# Questions and answers on an antibody Fv against a stress-response A/B barrel domain

How does one antibody surface satisfy a patch of protein that is greasy in the middle and charged around the edges? That is the problem posed by this target, a stress-response A/B barrel domain-containing protein (the sequence shown may be one domain of it). The binder is an antibody Fv, a heavy and a light variable domain. Every structure and every effect on binding described here is a structure prediction model's reasonable guess, not a laboratory measurement.

Target sequence: MNIYTIYAELAEGVKDKEFVEKITEYFNTLPQLHAFRITRMKLGFRSADLGEWRIDMEFKTMQDLDDAMDRVLYAKDTMQAHIGFAKLVDADSLDHFLYRDWPDEV
Starting binder, heavy then light chain: VH: QVQLVQSGAEMKKPGASVKVSCKASGYDFTDHDIHWVRQAPGQGLEWMGWIDPDNGNTNYAQKFQDWVTMTRDTSINTAYMELRLRSDDTAVYYCARALYLFNHESLGDWGQGTLVTVSS VL: DIQMTQSPSFLSASVGDRVTITCRASQGRSNFLAWYQQKPGKAPKLLIYALFFLQRGVPSRFGGSGSGTEFTLTISSLQPEDFATYYCQQSRKRLLTFGPGTKVEIK

In silico complex, binder last:
């Protein structure tokens, strides 16, 4: 599994419900998306300075991830849904990570 | 196939203006910002600004704020950059189509460039 | 107010070499960087967007990485067509800043 993880803060004045609705609309435009999880930081013991919101997007293959990103760039429905949630995020707070399962497949 | 086709080279004097056109095809013209980037001979890339073709809104780099005007005509899918020229404005001027991902823009498709030469 | 630097400014290499180009932002938390290739007399070509995603048609020998204020472009096995100038570019609040470029030439 390939897990694309975003940490973010919401933009000033944005309500939790509005953000969750908009990012869910985005997820629904991605046939390549295997699963997702939305969580909020409860307590941080490290000085990583990560955003409170954590979004995990799971893709079975790297090709699925590449195809999803291609939809964000070129498919009108996905592109507009992406803009819809992304404008609700404080852009300066964004951190992105790509994780892979342990152990690595041979 | 996305294409951006620019108008031909220009020879101008300081104090004149130049208007470079950028005709877009192969996509919905109003869905993507158009950026303008210049490159003086032997130099790097310098960002000038963008126009949103959907509503005509612009944002210019501070250096160009009083010198450049960006416009578009959605009936012919064409963006324009007009610059009031100074002697140091000799450069190749590019238009480029923005690709948007996670509040980040990258310039995925570029015009062929328009050489503007300013000589006295 | 973000300034970009690139190192090296100039690189001489042989076909088959592994090449690494570094881009550094003066400040910020931006993890979003694009890389461009430009050959003489041609428009720049987007190679990598949003740090590590390859643009359509870009060979897999190109890779992007980095975090914080330091980012790298790697060419795993340099080919004859890869001799060009490479620019990084940061986007913040839809304002773009290019690095000064790194020229890669044949040794």
């Amino acid at each position: 599994m390939n897990i694309y993880t975003i940490y973010a803060e919401l933009a000033e004045g944005v309500k939790d419900k509005e953000f969750v609705e908009k990012i869910t609309e985005y997820f629904n435009t991605l046939p390549q998306l295997h699963a997702f999880r939305i969580t909020r930081m409860k307590l941080g013991f490290r000085s990583a300075d990560l955003g409170e919101w954590r979004i995990d997007m799971e893709f079975k293959t790297m090709q699925d991830l590449d195809d999803a990103m291609d939809r964000v760039l070129y498919a009108k429905d996905t592109m507009q849904a992406h803009i819809g949630f992304a404008k609700l995020v404080d852009a300066d707070s964004l951190d992105h990570f790509l994780y892979r399962d342990w152990p690595d497949e041979v | 196939q996305v294409q951006l086709v620019q108008s031909g080279a220009e020879m101008k004097k300081p104090g004149a203006s130049v208007k470079v056109s950028c005709k877009a095809s192969g996509y919905d013209f109003t869905d993507h910002d158009i950026h303008w980037v210049r490159q003086a001979p032997g130099q790097g890339l310098e960002w000038m600004g963008w126009i949103d073709p959907d509503n005509g809104n612009t944002n210019y780099a501070q250096k160009f704020q009083d010198w450049v005007t960006m416009t578009r005509d959605t009936s012919i899918n064409t963006a324009y950059m007009e610059l009031r020229l100074r002697s140091d404005d000799t450069a190749v001027y590019y238009c480029a189509r923005a690709l948007y991902l996670f509040n980040h823009e990258s310039l995925g498709d570029w015009g062929q460039g328009t050489l503007v030469t300013v000589s006295s | 107010d973000i300034q970009m630097t690139q190192s090296p400014s100039f690189l001489s290499a042989s076909v088959g070499d592994r090449v690494t180009i570094t881009c550094r932002a003066s400040q910020g938390r931006s993890n979003f960087l694009a890389w461009y290739q430009q050959k003489p007399g041609k428009a720049p070509k987007l190679l990598i967007y949003a740090l590590f995603f390859l643009q359509r048609g870009v060979p897999s020998r190109f890779g992007g990485s980095g975090s914080g204020t330091e980012f790298t472009l790697t060419i795993s096995s340099l080919q004859p067509e890869d001799f060009a100038t490479y620019y990084c570019q940061q986007s913040r609040k839809r304002l773009l800043t290019f690095g000064p470029g790194t020229k890669v030439e044949i040794k």

Prefixes H: and L: mark the binder's chains, whose residues are counted straight along each chain; residues without a prefix belong to the target. The greasy part of the site includes Met69, Val72 and Leu73 on a helix and Tyr4 and Ile6 on a strand. Around it lie the acids Asp49, Asp70, Asp92 and Asp95, and the base Lys76. In the starting model, H:Asp28 and H:Asp31 pair with Lys76, light-chain arginines face the acids, and the heavy chain's third loop (CDR-H3) covers much of the greasy part. Each variant below alters the current lead, the best design so far, and replaces it only if predicted to bind better.

1. Q: L:Tyr49, a framework residue, rests against Leu73 on the target's helix. Does the L:Y49G variant bind the target more tightly than the current lead does?
A: No, it is predicted to bind less tightly, so the starting design remains the lead. L:Gly49 has no steady contact with the target. H:Asn103 also loses its hydrogen bond to the backbone of Ala86, while L:Leu51 gains contact with Tyr4. The likely reason is lost bulk: glycine has no side chain to cover Leu73.

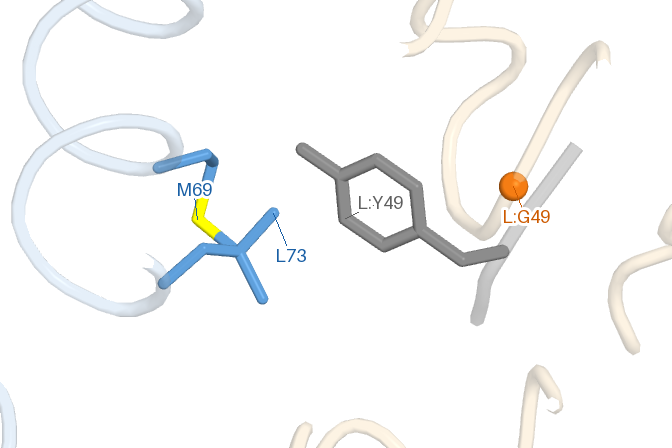
Close-up of L:Y49G beside Met69 and Leu73, with the old side chain in gray, the new residue in orange and the target's residues in blue. In every panel, a dashed line is a polar contact in that particular model; some don't hold up in repeat predictions, and the text doesn't count them.

2. Q: L:Arg29, in CDR-L1, forms salt bridges with Asp49 and Asp95, hydrogen-bonds to the backbone of Asp49 and touches Ser93. Tell me if L:R29G compromises binding.
A: Yes, badly, according to the prediction, and the lead is unchanged. The model finds no reliable placement for this variant, so new contacts can't be read from it. A plausible reason is charge: glycine offers nothing to pair with the two acids.

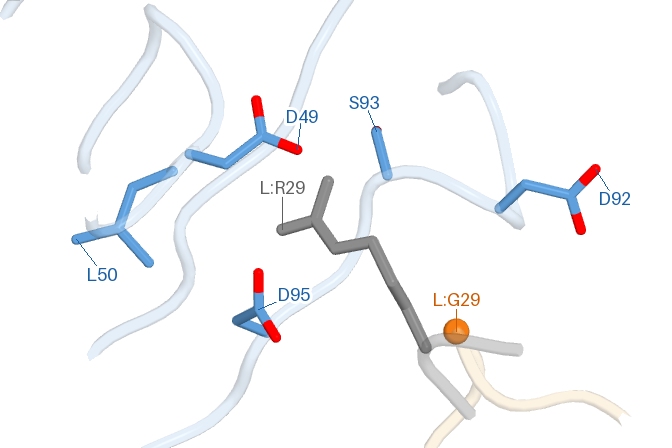
Close-up of L:R29G laid onto the earlier design's pose, near Asp49, Asp92, Ser93 and Asp95.

3. Q: The same arginine, with the same contacts, can be exchanged for a different residue. Is L:R29P something I'd regret ordering, binding-wise?
A: Probably; binding is predicted to get far worse, and the lead stays put. Again the model settles on no dependable pose. Proline, like glycine, is uncharged, so the loss of arginine's positive charge beside Asp49 and Asp95 may well explain both results.

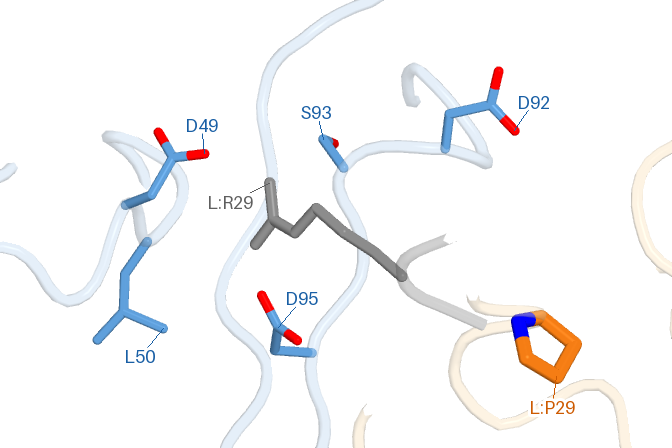
Close-up of L:R29P laid onto the earlier design's pose, near Asp49, Asp92, Ser93 and Asp95.

4. Q: H:Phe102, in CDR-H3, lies among Tyr4, Ile6, Met69, His82 and His96, and its backbone hydrogen-bonds to His82. Characterise the effect of H:F102Y on binding to the target.
A: Unfavourable: predicted binding suffers, and the lead is kept. H:Tyr102 holds all the old contacts, adds Phe85 and gains a hydrogen bond to Tyr26. Elsewhere, L:Arg29 loses its salt bridge with Asp49 and H:Asn103 its contact with Ala86. Those losses may outweigh the new hydrogen bond.

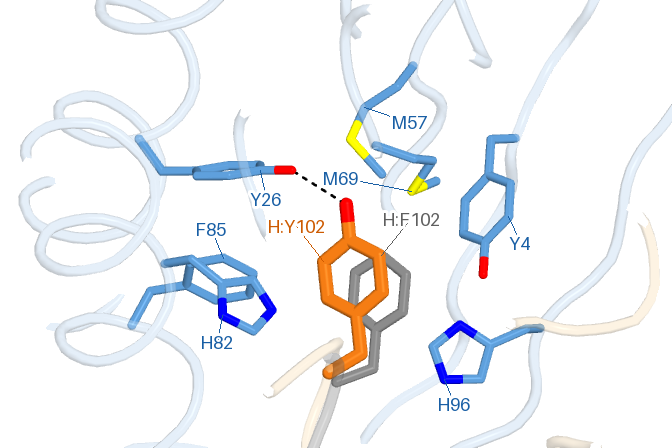
Close-up of H:F102Y among Tyr4, Tyr26, Met69, His82, Phe85 and His96.

5. Q: Two CDR-H3 swaps arrive together, H:F102L and H:H104R. H:Phe102 has the contacts just described, while H:His104 has no steady one. Is it true, as my colleague thinks, that this variant binds the target more poorly than the current lead? I would value your opinion.
A: No, it is predicted to bind more strongly, and it becomes the current lead. The binder shifts on the target. H:Leu102 now meets His82, Phe85, Ala86 and Leu94, with its backbone hydrogen-bonded to His96, and H:Arg104 touches Ala91. The salt bridges to Lys76 are lost, so the gain comes in spite of that. Leucine's smaller side chain may suit the shifted pose, but the pair can't be credited separately.

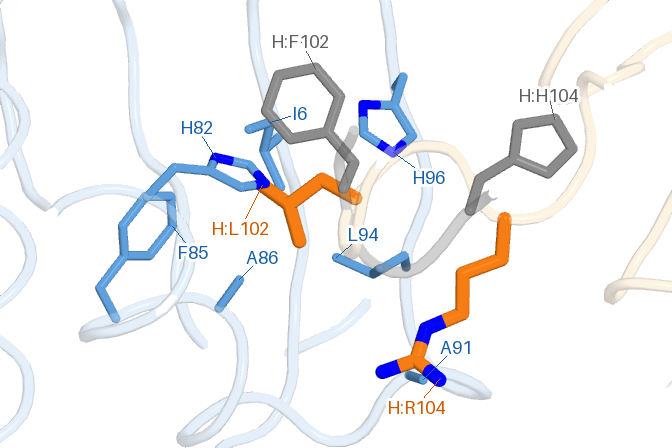
Close-up of H:F102L and H:H104R near His82, Phe85, Ala86, Ala91, Leu94 and His96.

6. Q: In this new lead, L:Arg94 of CDR-L3 touches Ala91 and Asp92 and forms a salt bridge with Asp92. Does the L:R94G variant bind the target more tightly than the current lead does?
A: No, much less tightly, the model predicts, so the lead holds. L:Gly94 makes no steady contact with the target. The simplest inference is that an attraction between opposite charges is lost.

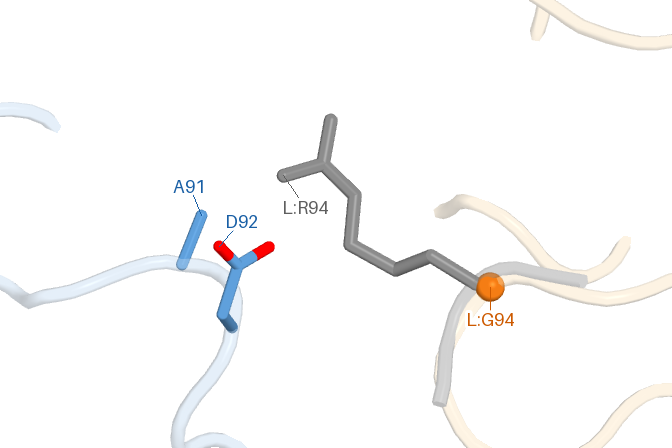
Close-up of L:R94G near Ala91 and Asp92.

7. Q: H:Leu101, in CDR-H3, touches Ile83, Ala86 and Lys87 in the current lead. Tell me if H:L101F compromises binding.
A: It doesn't; it is predicted to strengthen it greatly, and this variant takes over as the current lead. The pose shifts again. H:Phe101 reaches Tyr4, Met69, Val72 and His82, H:Asp28 and H:Asp31 pair with Lys76 once more, and H:His32 meets Met79. Phenylalanine's larger, aromatic side chain probably fills the greasy area better than leucine's.

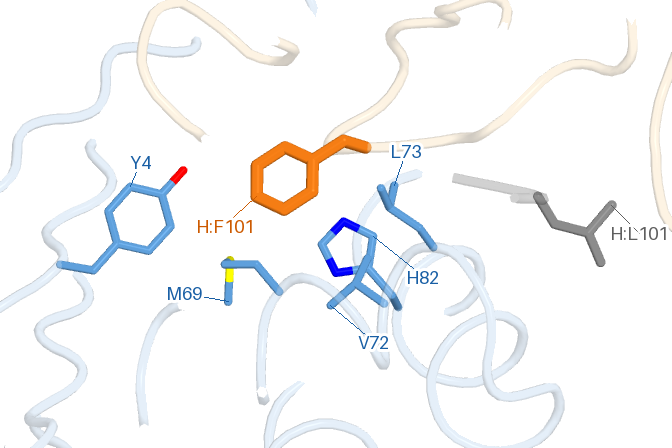
Close-up of H:L101F with the old binder laid onto the new pose, near Tyr4, Met69, Val72, Leu73 and His82.

8. Q: This variant joins H:D33Y in CDR-H1 with L:K93N in CDR-L3. H:Asp33 has no steady target contact, and L:Lys93 only grazes Asp92. Is the pair something I'd regret ordering, binding-wise?
A: Probably; binding is predicted to get far worse, leaving the lead in place. H:Tyr33 still has no steady contact and L:Asn93 still only grazes Asp92. Away from the swaps, both salt bridges to Lys76 vanish, as does the contact between H:His32 and Met79, though L:Arg94 gains a salt bridge with Asp92. The lost charge pairs could account for the drop, but neither swap can be singled out.

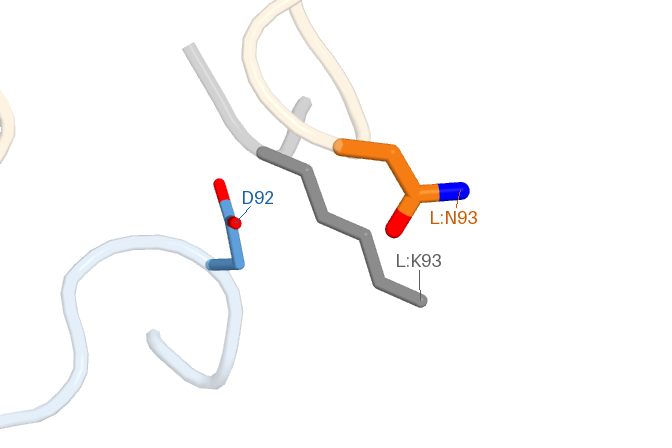
Close-up of L:K93N with the old binder laid onto the new pose, near Asp92.

9. Q: H:Arg104 hydrogen-bonds to the backbone of Ala91. L:Asn31, in CDR-L1, hydrogen-bonds to Asp95 and, through its own backbone, to His96. Characterise the effect of H:R104Y with L:N31R on binding to the target.
A: Neutral: predicted binding is about unaltered, and the lead is retained. H:Tyr104 has no steady contact, while L:Arg31 forms a salt bridge with Asp95 and keeps the backbone bond to His96. A new charge pair on one chain may offset a lost hydrogen bond on the other.

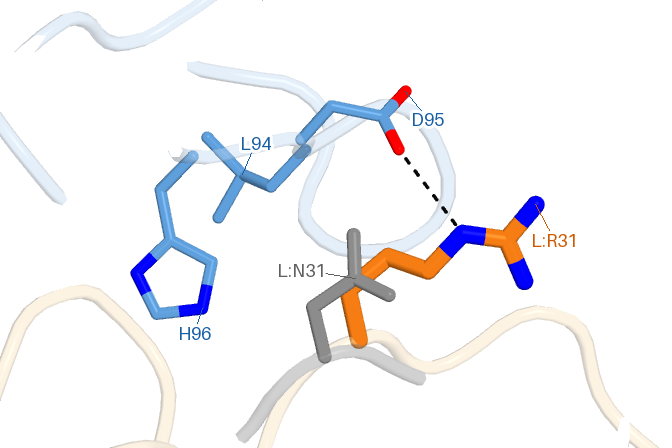
Close-up of L:N31R near Leu94, Asp95 and His96.

10. Q: H:Arg97, in CDR-H3, just brushes Tyr74, while L:Phe52, in CDR-L2, touches Tyr4, His96 and Leu98. Is it true, as my colleague thinks, that the variant with H:R97N and L:F52L binds the target more poorly than the current lead? I would value your opinion.
A: Yes, your colleague is right as far as the prediction goes, and by a wide margin; the lead survives. H:Asn97 has no steady contact, and L:Leu52 merely grazes Met62. Leucine is smaller than phenylalanine and not aromatic, which may matter, but the swaps are not separated here.

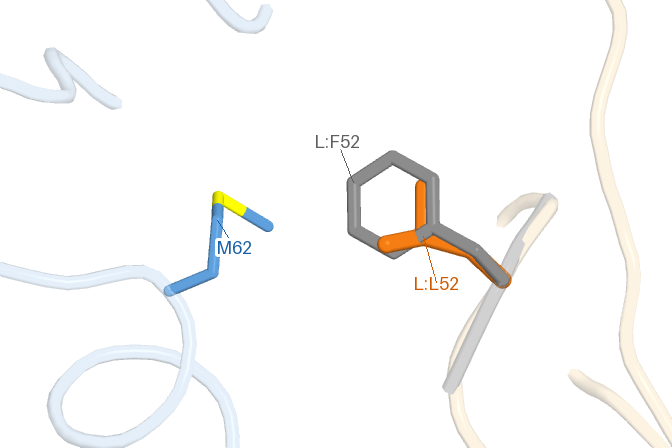
Close-up of L:F52L with the old binder laid onto the new pose, near Met62.

11. Q: H:Asn103, in CDR-H3, hydrogen-bonds to the backbone of Ala86 and touches Ala86 and Ala91. L:Gln55, in CDR-L2, hydrogen-bonds to Tyr74. Does the variant with H:N103Q and L:Q55Y bind the target more tightly than the current lead does?
A: No, far less tightly by prediction, and the lead is not replaced. No trustworthy pose emerges, so the new contacts are unknown. Both new side chains are larger and may fit poorly, though the result can't be assigned to either.

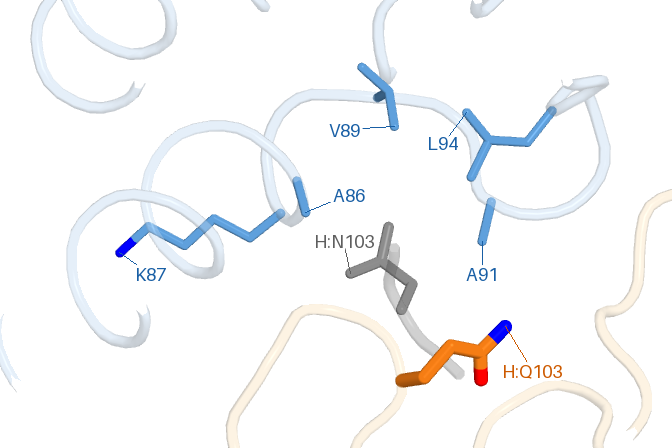
Close-up of H:N103Q laid onto the earlier design's pose, near Ala86, Lys87, Val89, Ala91 and Leu94.

12. Q: H:Phe101 now touches Tyr4, Met69, Val72 and His82. Tell me if H:F101I compromises binding.
A: Yes, predicted binding is severely compromised, and phenylalanine stays in the lead. The pose shifts, H:Ile101 touches only Leu73, and the salt bridges to Lys76 disappear. Isoleucine is greasy too, so greasiness alone seems insufficient; its smaller, non-aromatic side chain is the likely weakness.

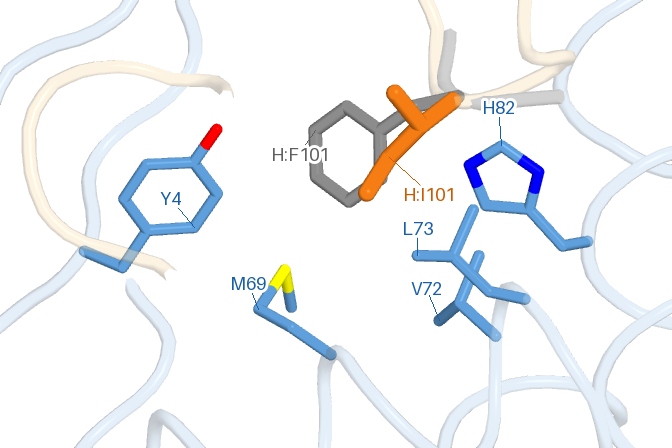
Close-up of H:F101I near Tyr4, Met69, Val72, Leu73 and His82.

13. Q: H:Asp31, in CDR-H1, pairs with Lys76. H:Leu102 touches Ile6, His82 and Phe85, and its backbone hydrogen-bonds to His82. Is the variant with H:D31E and H:L102I something I'd regret ordering, binding-wise?
A: Probably; binding is predicted to get far worse, with no change of lead. H:Glu31 only skims Ile83, and H:Asp28 loses Lys76 as well. H:Ile102 moves to Tyr4 and His96 without the backbone bond. Glutamate keeps the negative charge, so its greater length may be what misplaces it, but the two swaps share the result.

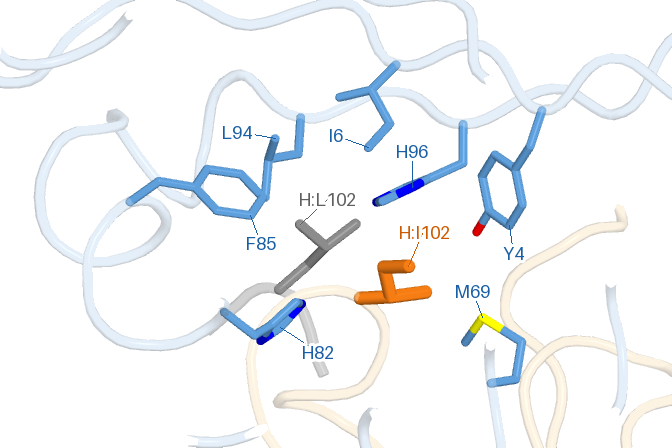
Close-up of H:L102I near Tyr4, Ile6, His82, Phe85 and His96.

14. Q: H:Phe101 keeps its four greasy and aromatic neighbours, and L:Tyr49 still rests against Leu73. Characterise the effect of H:F101N with L:Y49L on binding to the target.
A: Unfavourable: predicted binding suffers heavily, and the lead stands. The model gives no firm pose from which to read contacts. Polar asparagine is a doubtful match for Met69 and Val72, although L:Y49L may contribute too.

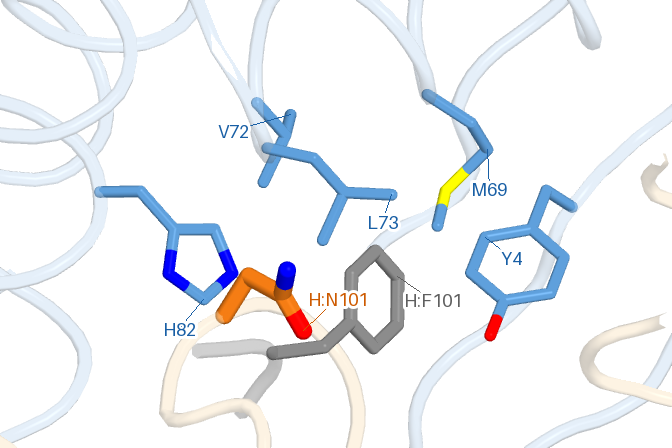
Close-up of H:F101N near Tyr4, Met69, Val72, Leu73 and His82.

15. Q: L:Gln55 hydrogen-bonds to Tyr74, and here it changes alone. Is it true, as my colleague thinks, that the L:Q55L variant of the binder binds the target more poorly than the current lead? I would value your opinion.
A: Yes, your colleague is right, at least in the model, which predicts a large loss; the lead is untouched. L:Leu55 only grazes Leu73 and Tyr74. The pose shifts, and H:Asp31 trades Lys76 for Lys87. Leucine's side chain can't form the hydrogen bond that glutamine makes, which is probably part of the cost.

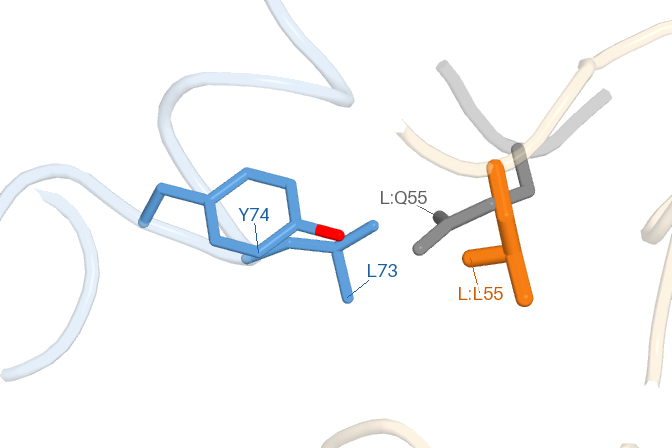
Close-up of L:Q55L near Leu73 and Tyr74.

16. Q: L:Phe52 touches Tyr4, His96 and Leu98, and this time it is the only residue altered. Does the L:F52Y variant bind the target more tightly than the current lead does?
A: No, far less tightly, the model predicts, and the lead remains. It offers no reliable pose, so the contacts don't explain why. Tyrosine keeps the aromatic ring, so its added polar group may be unwelcome at this greasy spot.

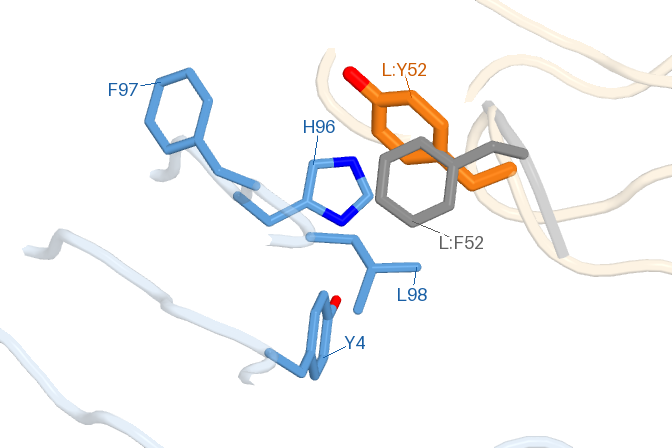
Close-up of L:F52Y laid onto the earlier design's pose, near Tyr4, His96, Phe97 and Leu98.

The overall best is therefore the variant from question 7, which carries H:L101F, H:F102L and H:H104R. It is predicted to bind far better than the starting design.

Final binder, heavy then light chain: VH: QVQLVQSGAEMKKPGASVKVSCKASGYDFTDHDIHWVRQAPGQGLEWMGWIDPDNGNTNYAQKFQDWVTMTRDTSINTAYMELRLRSDDTAVYYCARALYFLNRESLGDWGQGTLVTVSS VL: DIQMTQSPSFLSASVGDRVTITCRASQGRSNFLAWYQQKPGKAPKLLIYALFFLQRGVPSRFGGSGSGTEFTLTISSLQPEDFATYYCQQSRKRLLTFGPGTKVEIK

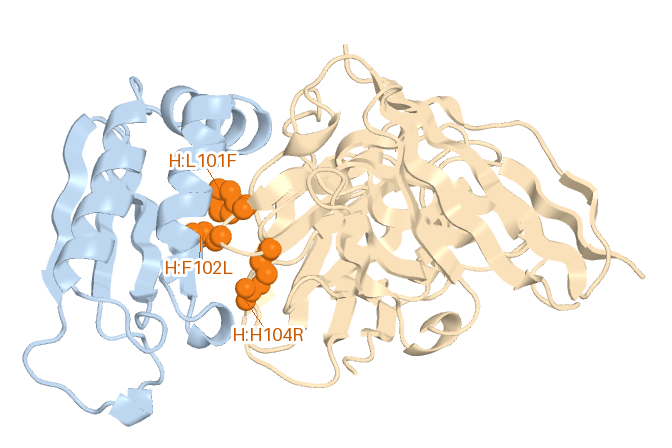
The whole final complex, with the target in pale blue, the binder in pale orange and the side chains that differ from the start as orange spheres.

What does this target want from a binder? The predictions favor a large aromatic at H:101, against Met69 and Val72: phenylalanine outdoes leucine and isoleucine, and asparagine fares badly in a paired test. At H:102 they favor leucine, though its gain came alongside H:H104R; tyrosine did worse than phenylalanine there, and isoleucine failed only in company.

On the light chain, the predictions favor a positive charge at L:29, facing Asp49 and Asp95, since both uncharged swaps cost dearly. They favor phenylalanine at L:52, tyrosine rather than glycine at L:49, and a hydrogen-bonding glutamine rather than leucine at L:55. Arginine at L:94 mattered in the earlier lead, but has no clear contact in the final model. H:104 and L:31 look more forgiving, at least when changed together.

H:Asp28 and H:Asp31 suit Lys76, yet one improvement came without those pairs, so they appear helpful rather than decisive. The things to avoid are removing charge opposite the acids, shrinking the aromatic at H:101, and assuming that an added polar group is harmless in the greasy centre.